Designing a nanobody against a DUF1987 protein

An aspartate stands on one of the target's helices, a single turn from a glycine, placing a negative charge beside a stretch of exposed backbone. The target is a DUF1987 domain-containing protein from a Leptospiraceae bacterium, possibly just one domain of it, and the binder is a 120-residue nanobody. All structures here are computed, as is every verdict on whether a mutation helps or harms binding; nothing is measured.

Target sequence: MNRLHIERTEYTPLVDFNRETLSLVLAGDSYPENTFEFYAPVLGYIEDLLRSDIKGTIQFQFRLNYYNSSTSKILFDLFDLLDEARTRGKAVHIDWLYDERNEVMREAGAEFIQEFPNLQLRLSTFEKDDPAS

Starting nanobody: QVQLQESGGGLVQAGGSLRLSCAASGSTSGIYYIGWYRQAPGKEREQVAGIYPIGITDYADSVKGRFTISRDNDTVYLQMNSLKPEDTAVYYCAAKVFLGDSFLRTSDYWGQGTQVTVSS

Backbone model:
Amino acid sequence: MNRLHIERTEYTPLVDFNRETLSLVLAGDSYPENTFEFYAPVLGYIEDLLRSDIKGTIQFQFRLNYYNSSTSKILFDLFDLLDEARTRGKAVHIDWLYDERNEVMREAGAEFIQEFPNLQLRLSTFEKDDPAS
Amino acid sequence: QVQLQESGGGLVQAGGSLRLSCAASGSTSGIYYIGWYRQAPGKEREQVAGIYPIGITDYADSVKGRFTISRDNDTVYLQMNSLKPEDTAVYYCAAKVFLGDSFLRTSDYWGQGTQVTVSS
Repeated sequence: MNRLHIERTEYTPLVDFNRETLSLVLAGDSYPENTFEFYAPVLGYIEDLLRSDIKGTIQFQFRLNYYNSSTSKILFDLFDLLDEARTRGKAVHIDWLYDERNEVMREAGAEFIQEFPNLQLRLSTFEKDDPAS
Repeated sequence: QVQLQESGGGLVQAGGSLRLSCAASGSTSGIYYIGWYRQAPGKEREQVAGIYPIGITDYADSVKGRFTISRDNDTVYLQMNSLKPEDTAVYYCAAKVFLGDSFLRTSDYWGQGTQVTVSS
């Protein structure tokens, strides 16, 4: 599969898949004008990645500063896809990274842990060099 | 429902070129991927090339550098250069589609295929 790379904008996050590290990053802000139009190719690519023959653990990193309610629905769908993939035996690790001063994003991550306990989603603060900063 | 119509197949000599077209119609808003697949007699169907709406492409190793996939709205093209006899197959266009407003359900839609024959 080719690299996925969508540059960050004021309204949409960075989306990047690094084939060497098997890292998929969502970073920045998310309140697109048309949420389905932006996220359909992203979620389609991720679905194909999760069904691929790639050996090794796929690392998902969420480094969001802000997102709206329509993006929240996308994230629930994405975590459902990840949960299903783990049930099939796909190796995925999921990190929710937040700025230590961003209590809203910390609480959002905590809610996703409660909603998806089998994902073993981890919370941590991100470092100053991360793309979301 | 999505309908796919392939065109551009035919007979060509080795070293020649063909351009296949796949026109999508119907409920196309949920399409997240259109790909070309091929099946030679006695062989399994294999992925040749595909494209996501945002321009991300992939290719089978056997066609890299010779085939180019591109998209113009709801039409996807496969430019096939430096054709070899082993490229002889029926070429199918297929679309992967999200059903409804959720990313949890998908379906695949297939065209009827177009024959490509490469003579030596």

Numbering runs sequentially along each chain, without an antibody numbering scheme. That aspartate is target D48, and the glycine is target G44. A script chooses the mutations, always in the binder, and each trial is built on and compared with the best design so far, initially the starting nanobody.

Trial 1. Does Y33D/F98I leave binding intact? Result: No, predicted binding is severely impaired. Binder Y33, in CDR1, grazes target D48, while F98, in CDR3, lies against target A40, L43 and G44. The variant cannot be placed reliably. Aspartate may repel target D48, and isoleucine may cover the helix less well than a flat ring, but the two effects cannot be separated.

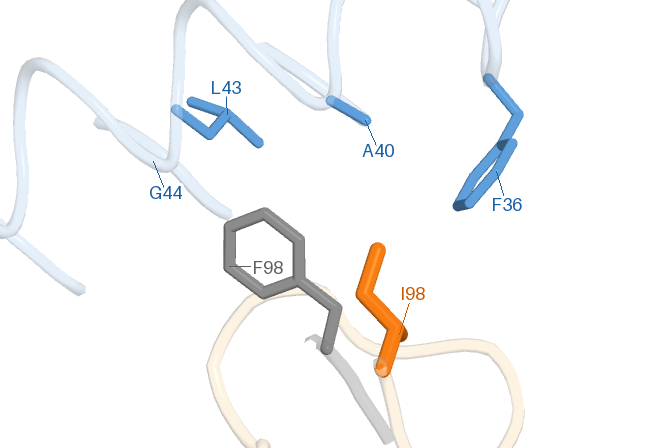
F98I is shown near target F36, A40, L43 and G44, with the old side chain gray, the new one orange and target residues blue. In every panel, a dashed line is a polar contact in that particular model; some don't hold up in repeat predictions, and the text doesn't count them.

Trial 2. Hypothetically, would Y32F/F98P/F103T/R105E make this binder worse or better? Result: Much worse in the prediction, with no trustworthy pose. Binder Y32 rests on target G44, and F103, in CDR3, nestles among target F36, Y39, A40, L43, I74 and D77. R105 has no lasting contact. Removing the rings of both F98 and F103 plausibly strips away much of the hydrophobic contact.

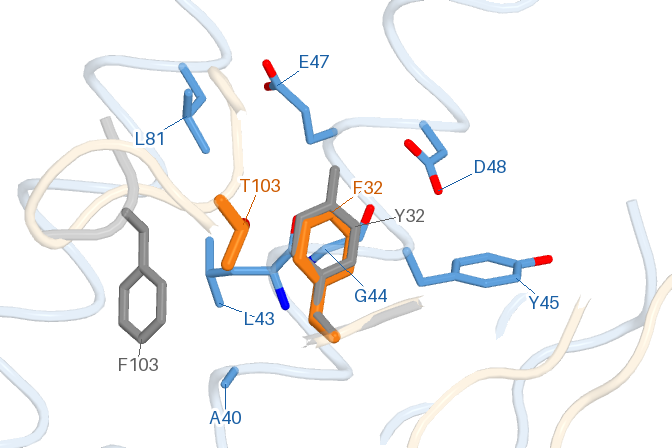
F103T and Y32F are shown with the variant laid onto the earlier pose, near target A40, L43, G44, Y45 and D48.

Trial 3. Which direction does binding move with G30N/P53G/I54Y/K96R? Result: Sharply upward, as modelled. In CDR2, binder Y54 keeps isoleucine's contacts with target I6 and P41 and also reaches F38. In CDR3, R96 preserves the salt bridge to target D48 and now lies against that residue too, as suits arginine's broad charged end. Binder N30 and G53, like their predecessors, only brush target F36 and P41, respectively. No one mutation can claim the gain, and all four are carried forward.

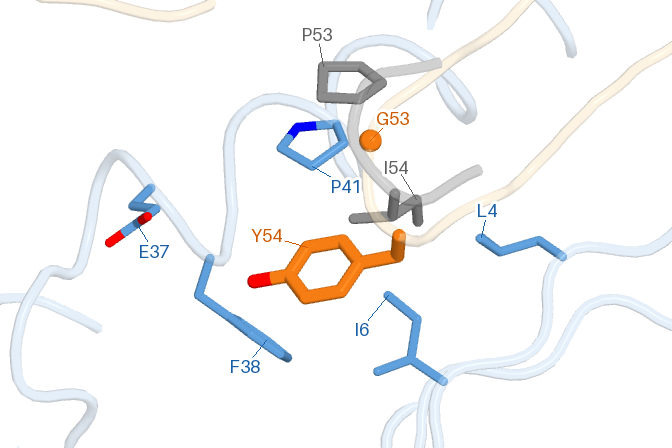
I54Y and P53G are shown near target L4, I6, E37, F38 and P41.

Trial 4. How would R105K/T106P, both in CDR3, change engagement with the target? Result: Predicted engagement weakens greatly. Binder K105, like the arginine, finds no stable partner, while P106 settles against target E47, which threonine only skims. Binder Y32 and F98 gain contact with target A40 and F36, respectively. However, Y32 loses a hydrogen bond to target D48, R96 loses its packing there, and F103 loses its backbone hydrogen bond to target D77. Those losses may explain the drop, though either mutation could cause them.

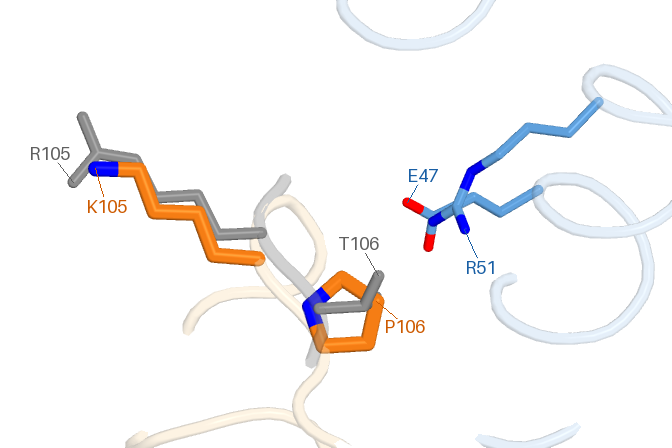
T106P and R105K are shown near target E47 and R51.

Trial 5. True or false: with Y52E/S102D, the binder no longer binds as well as the best design so far. Result: True, it is predicted to bind far less well. Binder Y52, in CDR2, leans on target Y45 and hydrogen-bonds to D48, while S102 grazes target D77. No dependable pose emerges. Each mutation puts a negative charge near a target aspartate, so repulsion is a reasonable suspect, along with the lost ring.

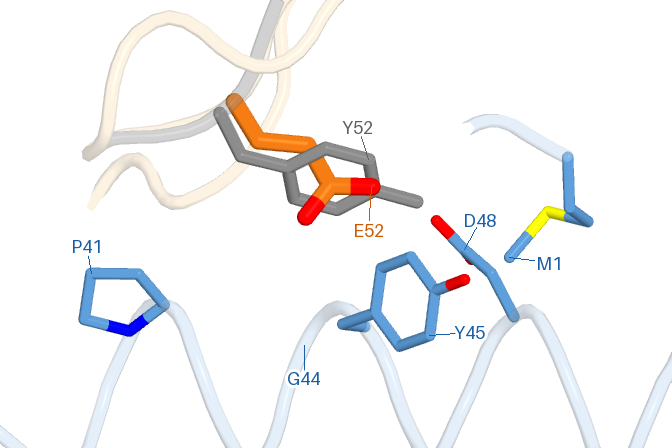
Y52E is shown near target P41, G44, Y45 and D48.

Trial 6. What would you expect R96F/D101E to do to binding strength, if anything? Result: Probably weaken it, according to the prediction. Binder F96 cannot form arginine's salt bridge to target D48 and makes no lasting contact, and Y32 loses its hydrogen bond to the same aspartate. Binder E101 gains a backbone hydrogen bond to target K73, and Y32 and F98 pick up target A40 and F36, respectively. These gains apparently fail to repay the losses at target D48.

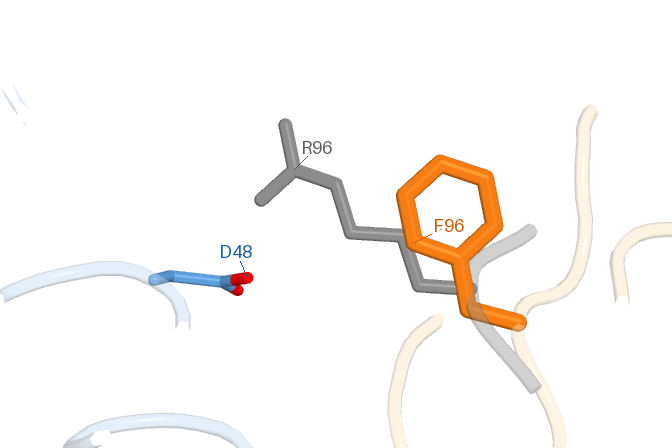
R96F is shown beside target D48.

Trial 7. Does N30T/G53P preserve binding? Result: No, computed binding falls steeply. Binder T30 brushes target F36 just as asparagine does. The restored P53 presses against target P41, and binder D101 gains a backbone hydrogen bond to target K73. Yet binder Y54 loses target F38, and R96 lies less closely against target D48. Proline may restrict CDR2 where glycine lets it adjust, although the mutation at position 30 could also contribute.

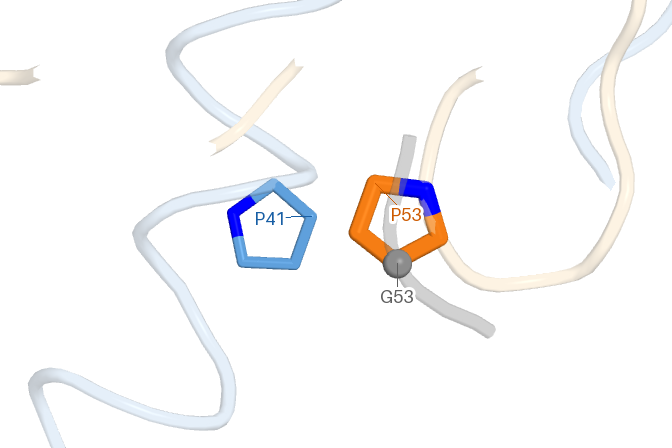
G53P is shown beside target P41.

Trial 8. Would Y32F/F103T make for a worse binder or a better one? Result: A far worse one, by prediction, with no credible placement. Phenylalanine at binder position 32 lacks the hydroxyl suited to hydrogen bonding with target D48. Threonine at 103 is probably too small and polar for the patch formed by target F36, A40, L43 and I74. This pair from trial 2 is thus damaging even with binder F98 and R105 in place.

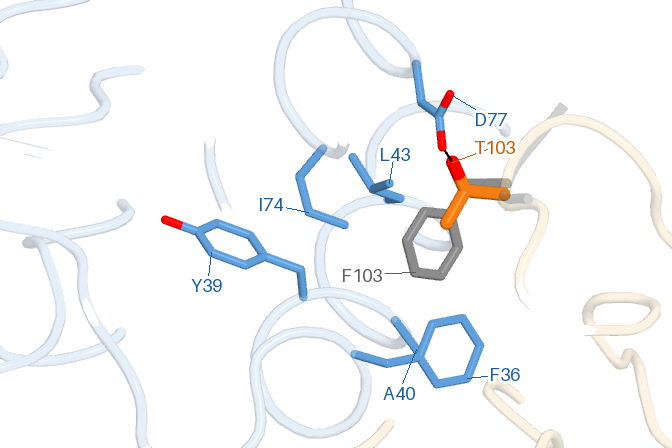
F103T is shown among target F36, Y39, A40, L43, I74 and D77.

Trial 9. Which way does binding move with N30K/I56E/D101N/L104F? Result: Far downward in the model, and no pose is convincing. Binder N30 and D101 make little or no contact. I56, in CDR2, touches target L4, I6 and Y45, a greasy surface ill suited to glutamate. L104, in CDR3, fits against target D77, D80 and L81, where a rigid ring might crowd. Either is a plausible cause, but neither is tested alone.

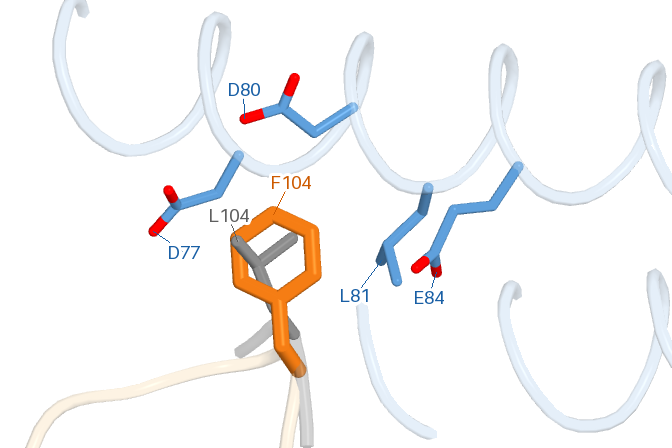
L104F is shown near target D77, D80, L81 and E84.

Trial 10. How would Y32F/F103S alter the binder's hold on the target? Result: The predicted hold is greatly weakened, leaving no reliable pose. Serine is smaller still than threonine and would cover little of the surface that binder F103 occupies around target L43 and I74. Because the Y32 hydroxyl again disappears too, the blame cannot be divided.

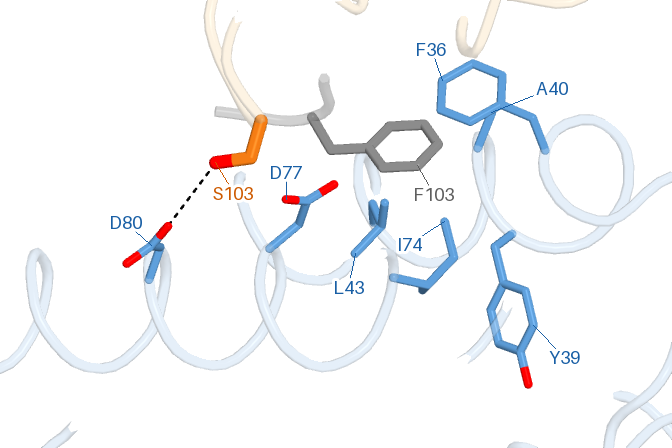
F103S is shown among target F36, Y39, A40, L43, I74, D77 and D80.

Trial 11. True or false: with N30S/Y32F/F98P/F103T, binding falls short of the best design so far. Result: True, and by a wide predicted margin. Binder N30 has only a glancing contact with target F36, but the other mutations remove the hydroxyl near target D48 and two rings that cover the neighboring hydrophobic surface. As in trial 2, the variant finds no dependable position, so the gains of trial 3 do not rescue these substitutions.

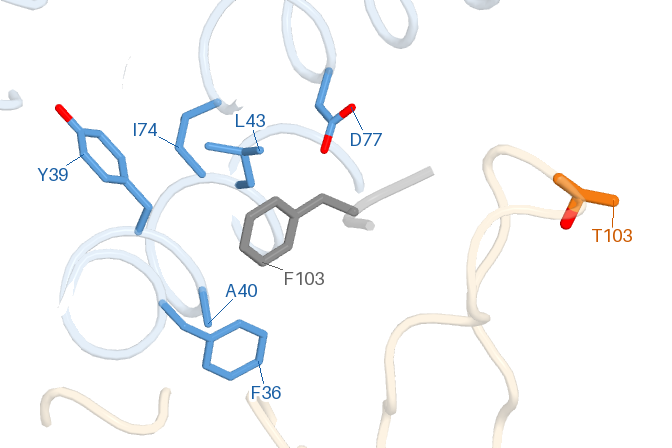
F103T is shown with the variant laid onto the earlier pose, among target F36, Y39, A40, L43, I74 and D77.

Trial 12. What effect, if any, would you expect from Y32D/S102Q? Result: Probably much weaker binding, the computation suggests. The nanobody adopts a different pose. Binder Y32 had covered target G44 and hydrogen-bonded to D48, whereas D32 ends up near the like charge of target D77. Binder Q102 loses serine's faint contact with that residue. An aspartate seems a poor substitute for tyrosine on so acidic a surface.

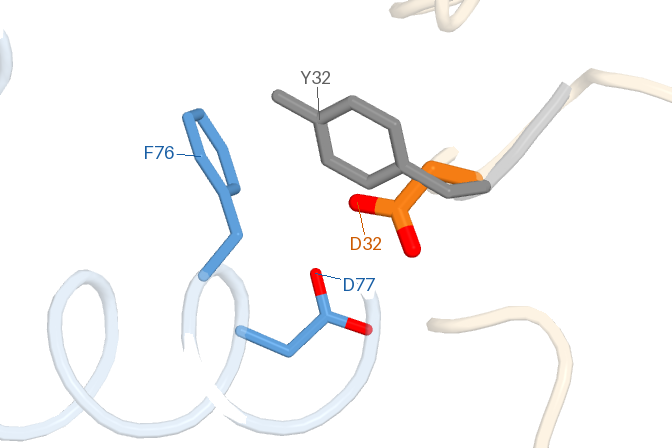
Y32D is shown with the old binder laid onto the new pose, near target F76 and D77.

Trial 13. Does Y54K/D108E leave binding intact? Result: Yes, and it improves predicted binding. Binder K54 trades tyrosine's contacts with target I6, F38 and P41 for a salt bridge to target E37. E108, in CDR3, has no regular partner, just as before. Binder Y52 gains contact with target G44 and D48, while I56 loses target Y45 and F103 loses its backbone hydrogen bond to target D77. The new charge pair is the likeliest explanation, though it is not isolated. Both mutations are carried forward.

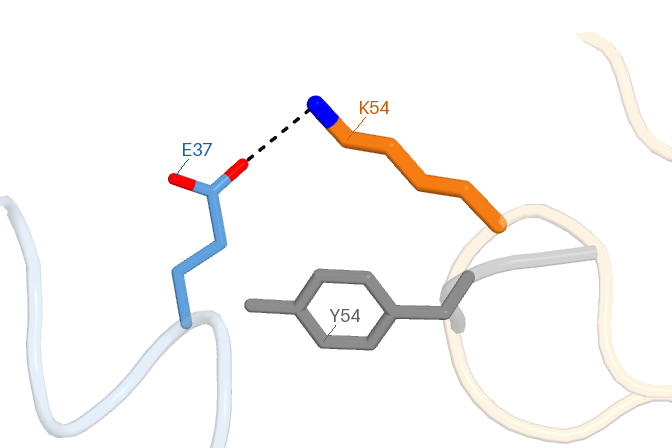
Y54K is shown with the old binder laid onto the new pose, beside target E37.

Trial 14. Hypothetically, is N30R/T106P worse for binding or better? Result: Better, as predicted. Binder R30 rests against target F36, which asparagine only grazes, and P106 meets target E47. Binder D58 exchanges contact with target N2 for a hydrogen bond to the backbone of target M1. F103 gains target L81 but loses A40, L104 gains target E84, and F98 loses target L43. T106P also appears in the steep drop of trial 4, so either R105K is responsible there or proline's effect depends on context. Both mutations are kept.

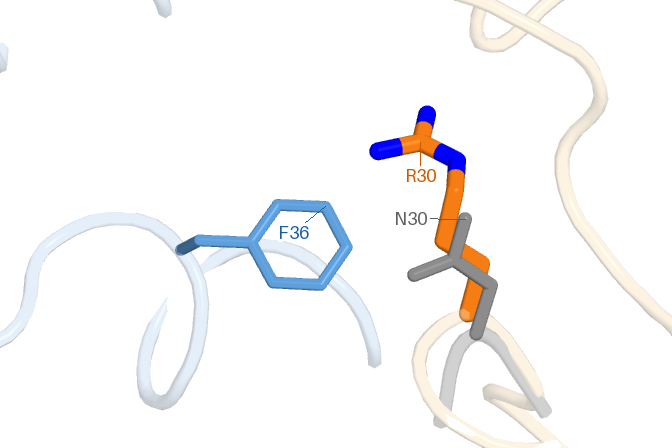
N30R is shown beside target F36.

Trial 15. In which direction does S29D/Y32F/F98P/F103I move binding? Result: Downward in the prediction, and the pose shifts. Binder D29 loses serine's light touch on target F36. F32 leaves target G44 and D48 for F36, A40 and P41, and P98 leaves target A40 and G44 for F36. I103 reaches only target A40 and L43. Binder Y52, I56 and L104 gain contacts, but D58 loses its hydrogen bond, R96 its packing against target D48, and L104 its contact with target E84. Hydrophobic isoleucine may explain why a pose survives where threonine gives none, though the parent design also differs.

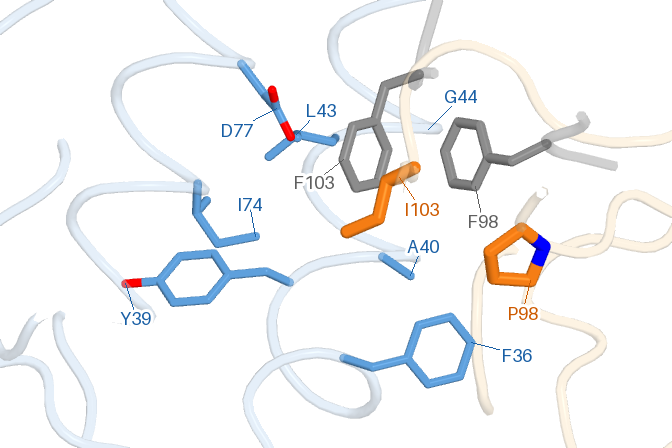
F103I and F98P are shown near target F36, Y39, A40, L43, G44, I74 and D77.

Trial 16. How would R30N/Y52E/F103Y/P106W change engagement? Result: Modelled engagement weakens drastically, with no reliable placement. The mutations replace the binder side chains touching target F36 and E47, add a hydroxyl at the largely hydrophobic F103 site, and again put glutamate near target D48. Y52E is shared with trial 5 and is therefore a suspect, but this says little about tyrosine at 103 by itself.

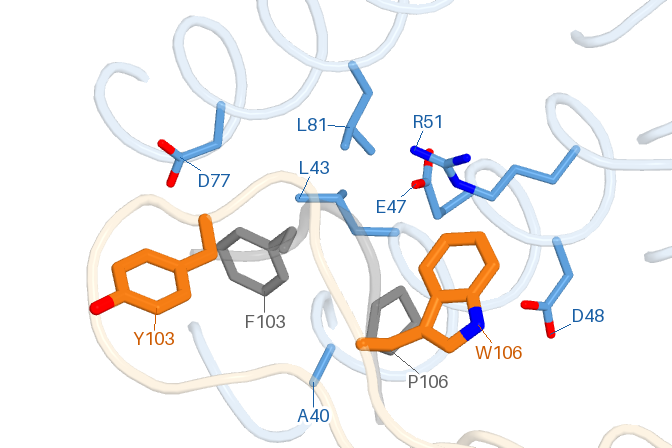
F103Y and P106W are shown with the variant laid onto the earlier pose, near target L43, E47, D48, R51, D77 and L81.

Trial 17. True or false: with Y52Q/F98V, the binder no longer matches the best design so far. Result: True, predicted binding is far poorer and the pose is unresolved. Glutamine is neutral and can hydrogen-bond, but lacks the ring that binder Y52 sets against target Y45. Valine offers less surface than F98 to target A40 and G44. Charge repulsion cannot explain this drop, so lost aromatic packing at one or both positions is the likelier reason.

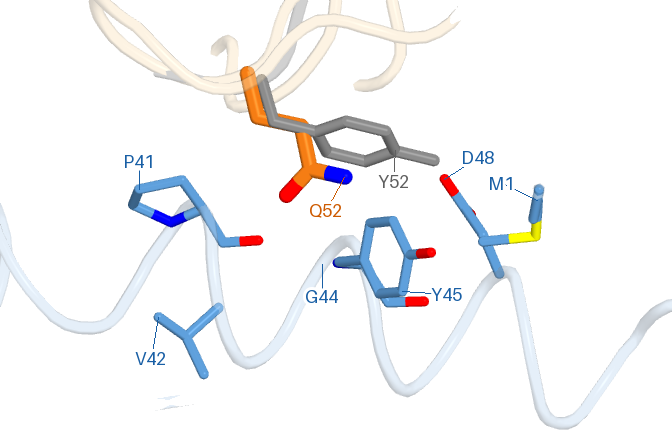
Y52Q is shown with the variant laid onto the earlier pose, near target P41, G44, Y45 and D48.

The best design overall comes from trial 14 and carries G30R/P53G/I54K/K96R/T106P/D108E relative to the start. It is predicted to bind far better than the starting nanobody, and its interface is modelled with confidence.

Final nanobody: QVQLQESGGGLVQAGGSLRLSCAASGSTSRIYYIGWYRQAPGKEREQVAGIYGKGITDYADSVKGRFTISRDNDTVYLQMNSLKPEDTAVYYCAARVFLGDSFLRPSEYWGQGTQVTVSS

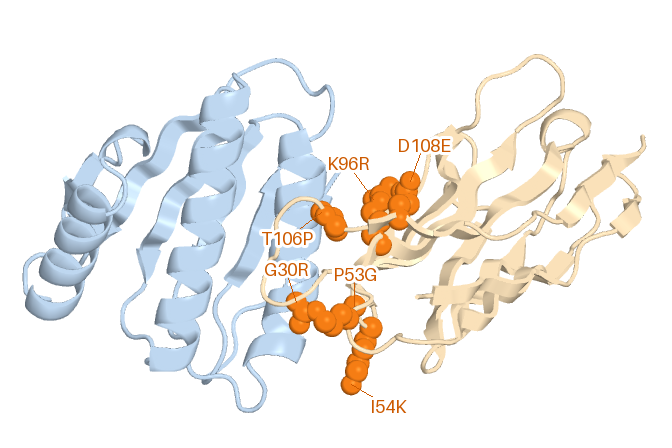
The whole final complex is shown with the target pale blue, the binder pale orange and the side chains that differ from the start as orange spheres.

What does this target want from a binder? Around target D48, the predictions favor hydrogen-bonding tyrosines at binder positions 32 and 52 and a positive charge at 96, with arginine in the best design. They favor phenylalanine at 98 over target A40 and G44, and at 103 among target F36, L43, I74, D77 and L81. Aliphatic side chains suit the flanks, with binder I56 against target L4 and I6, and L104 against target L81 and E84.

At the rim, the favored design pairs binder K54 with target E37, R30 with target F36, and P106 with target E47, and keeps glycine at 53. Binder R105 forms a salt bridge to target E84 and a backbone hydrogen bond to E47, despite lying near the like charge of target R51.

The predictions disfavor shrinking the central aromatic side chains, removing the tyrosine hydroxyl or positive charge facing target D48, and adding acids near target D48, D77 or the hydrophobic patch at L4 and I6. Since every trial changes several residues, these preferences are inferred from combinations.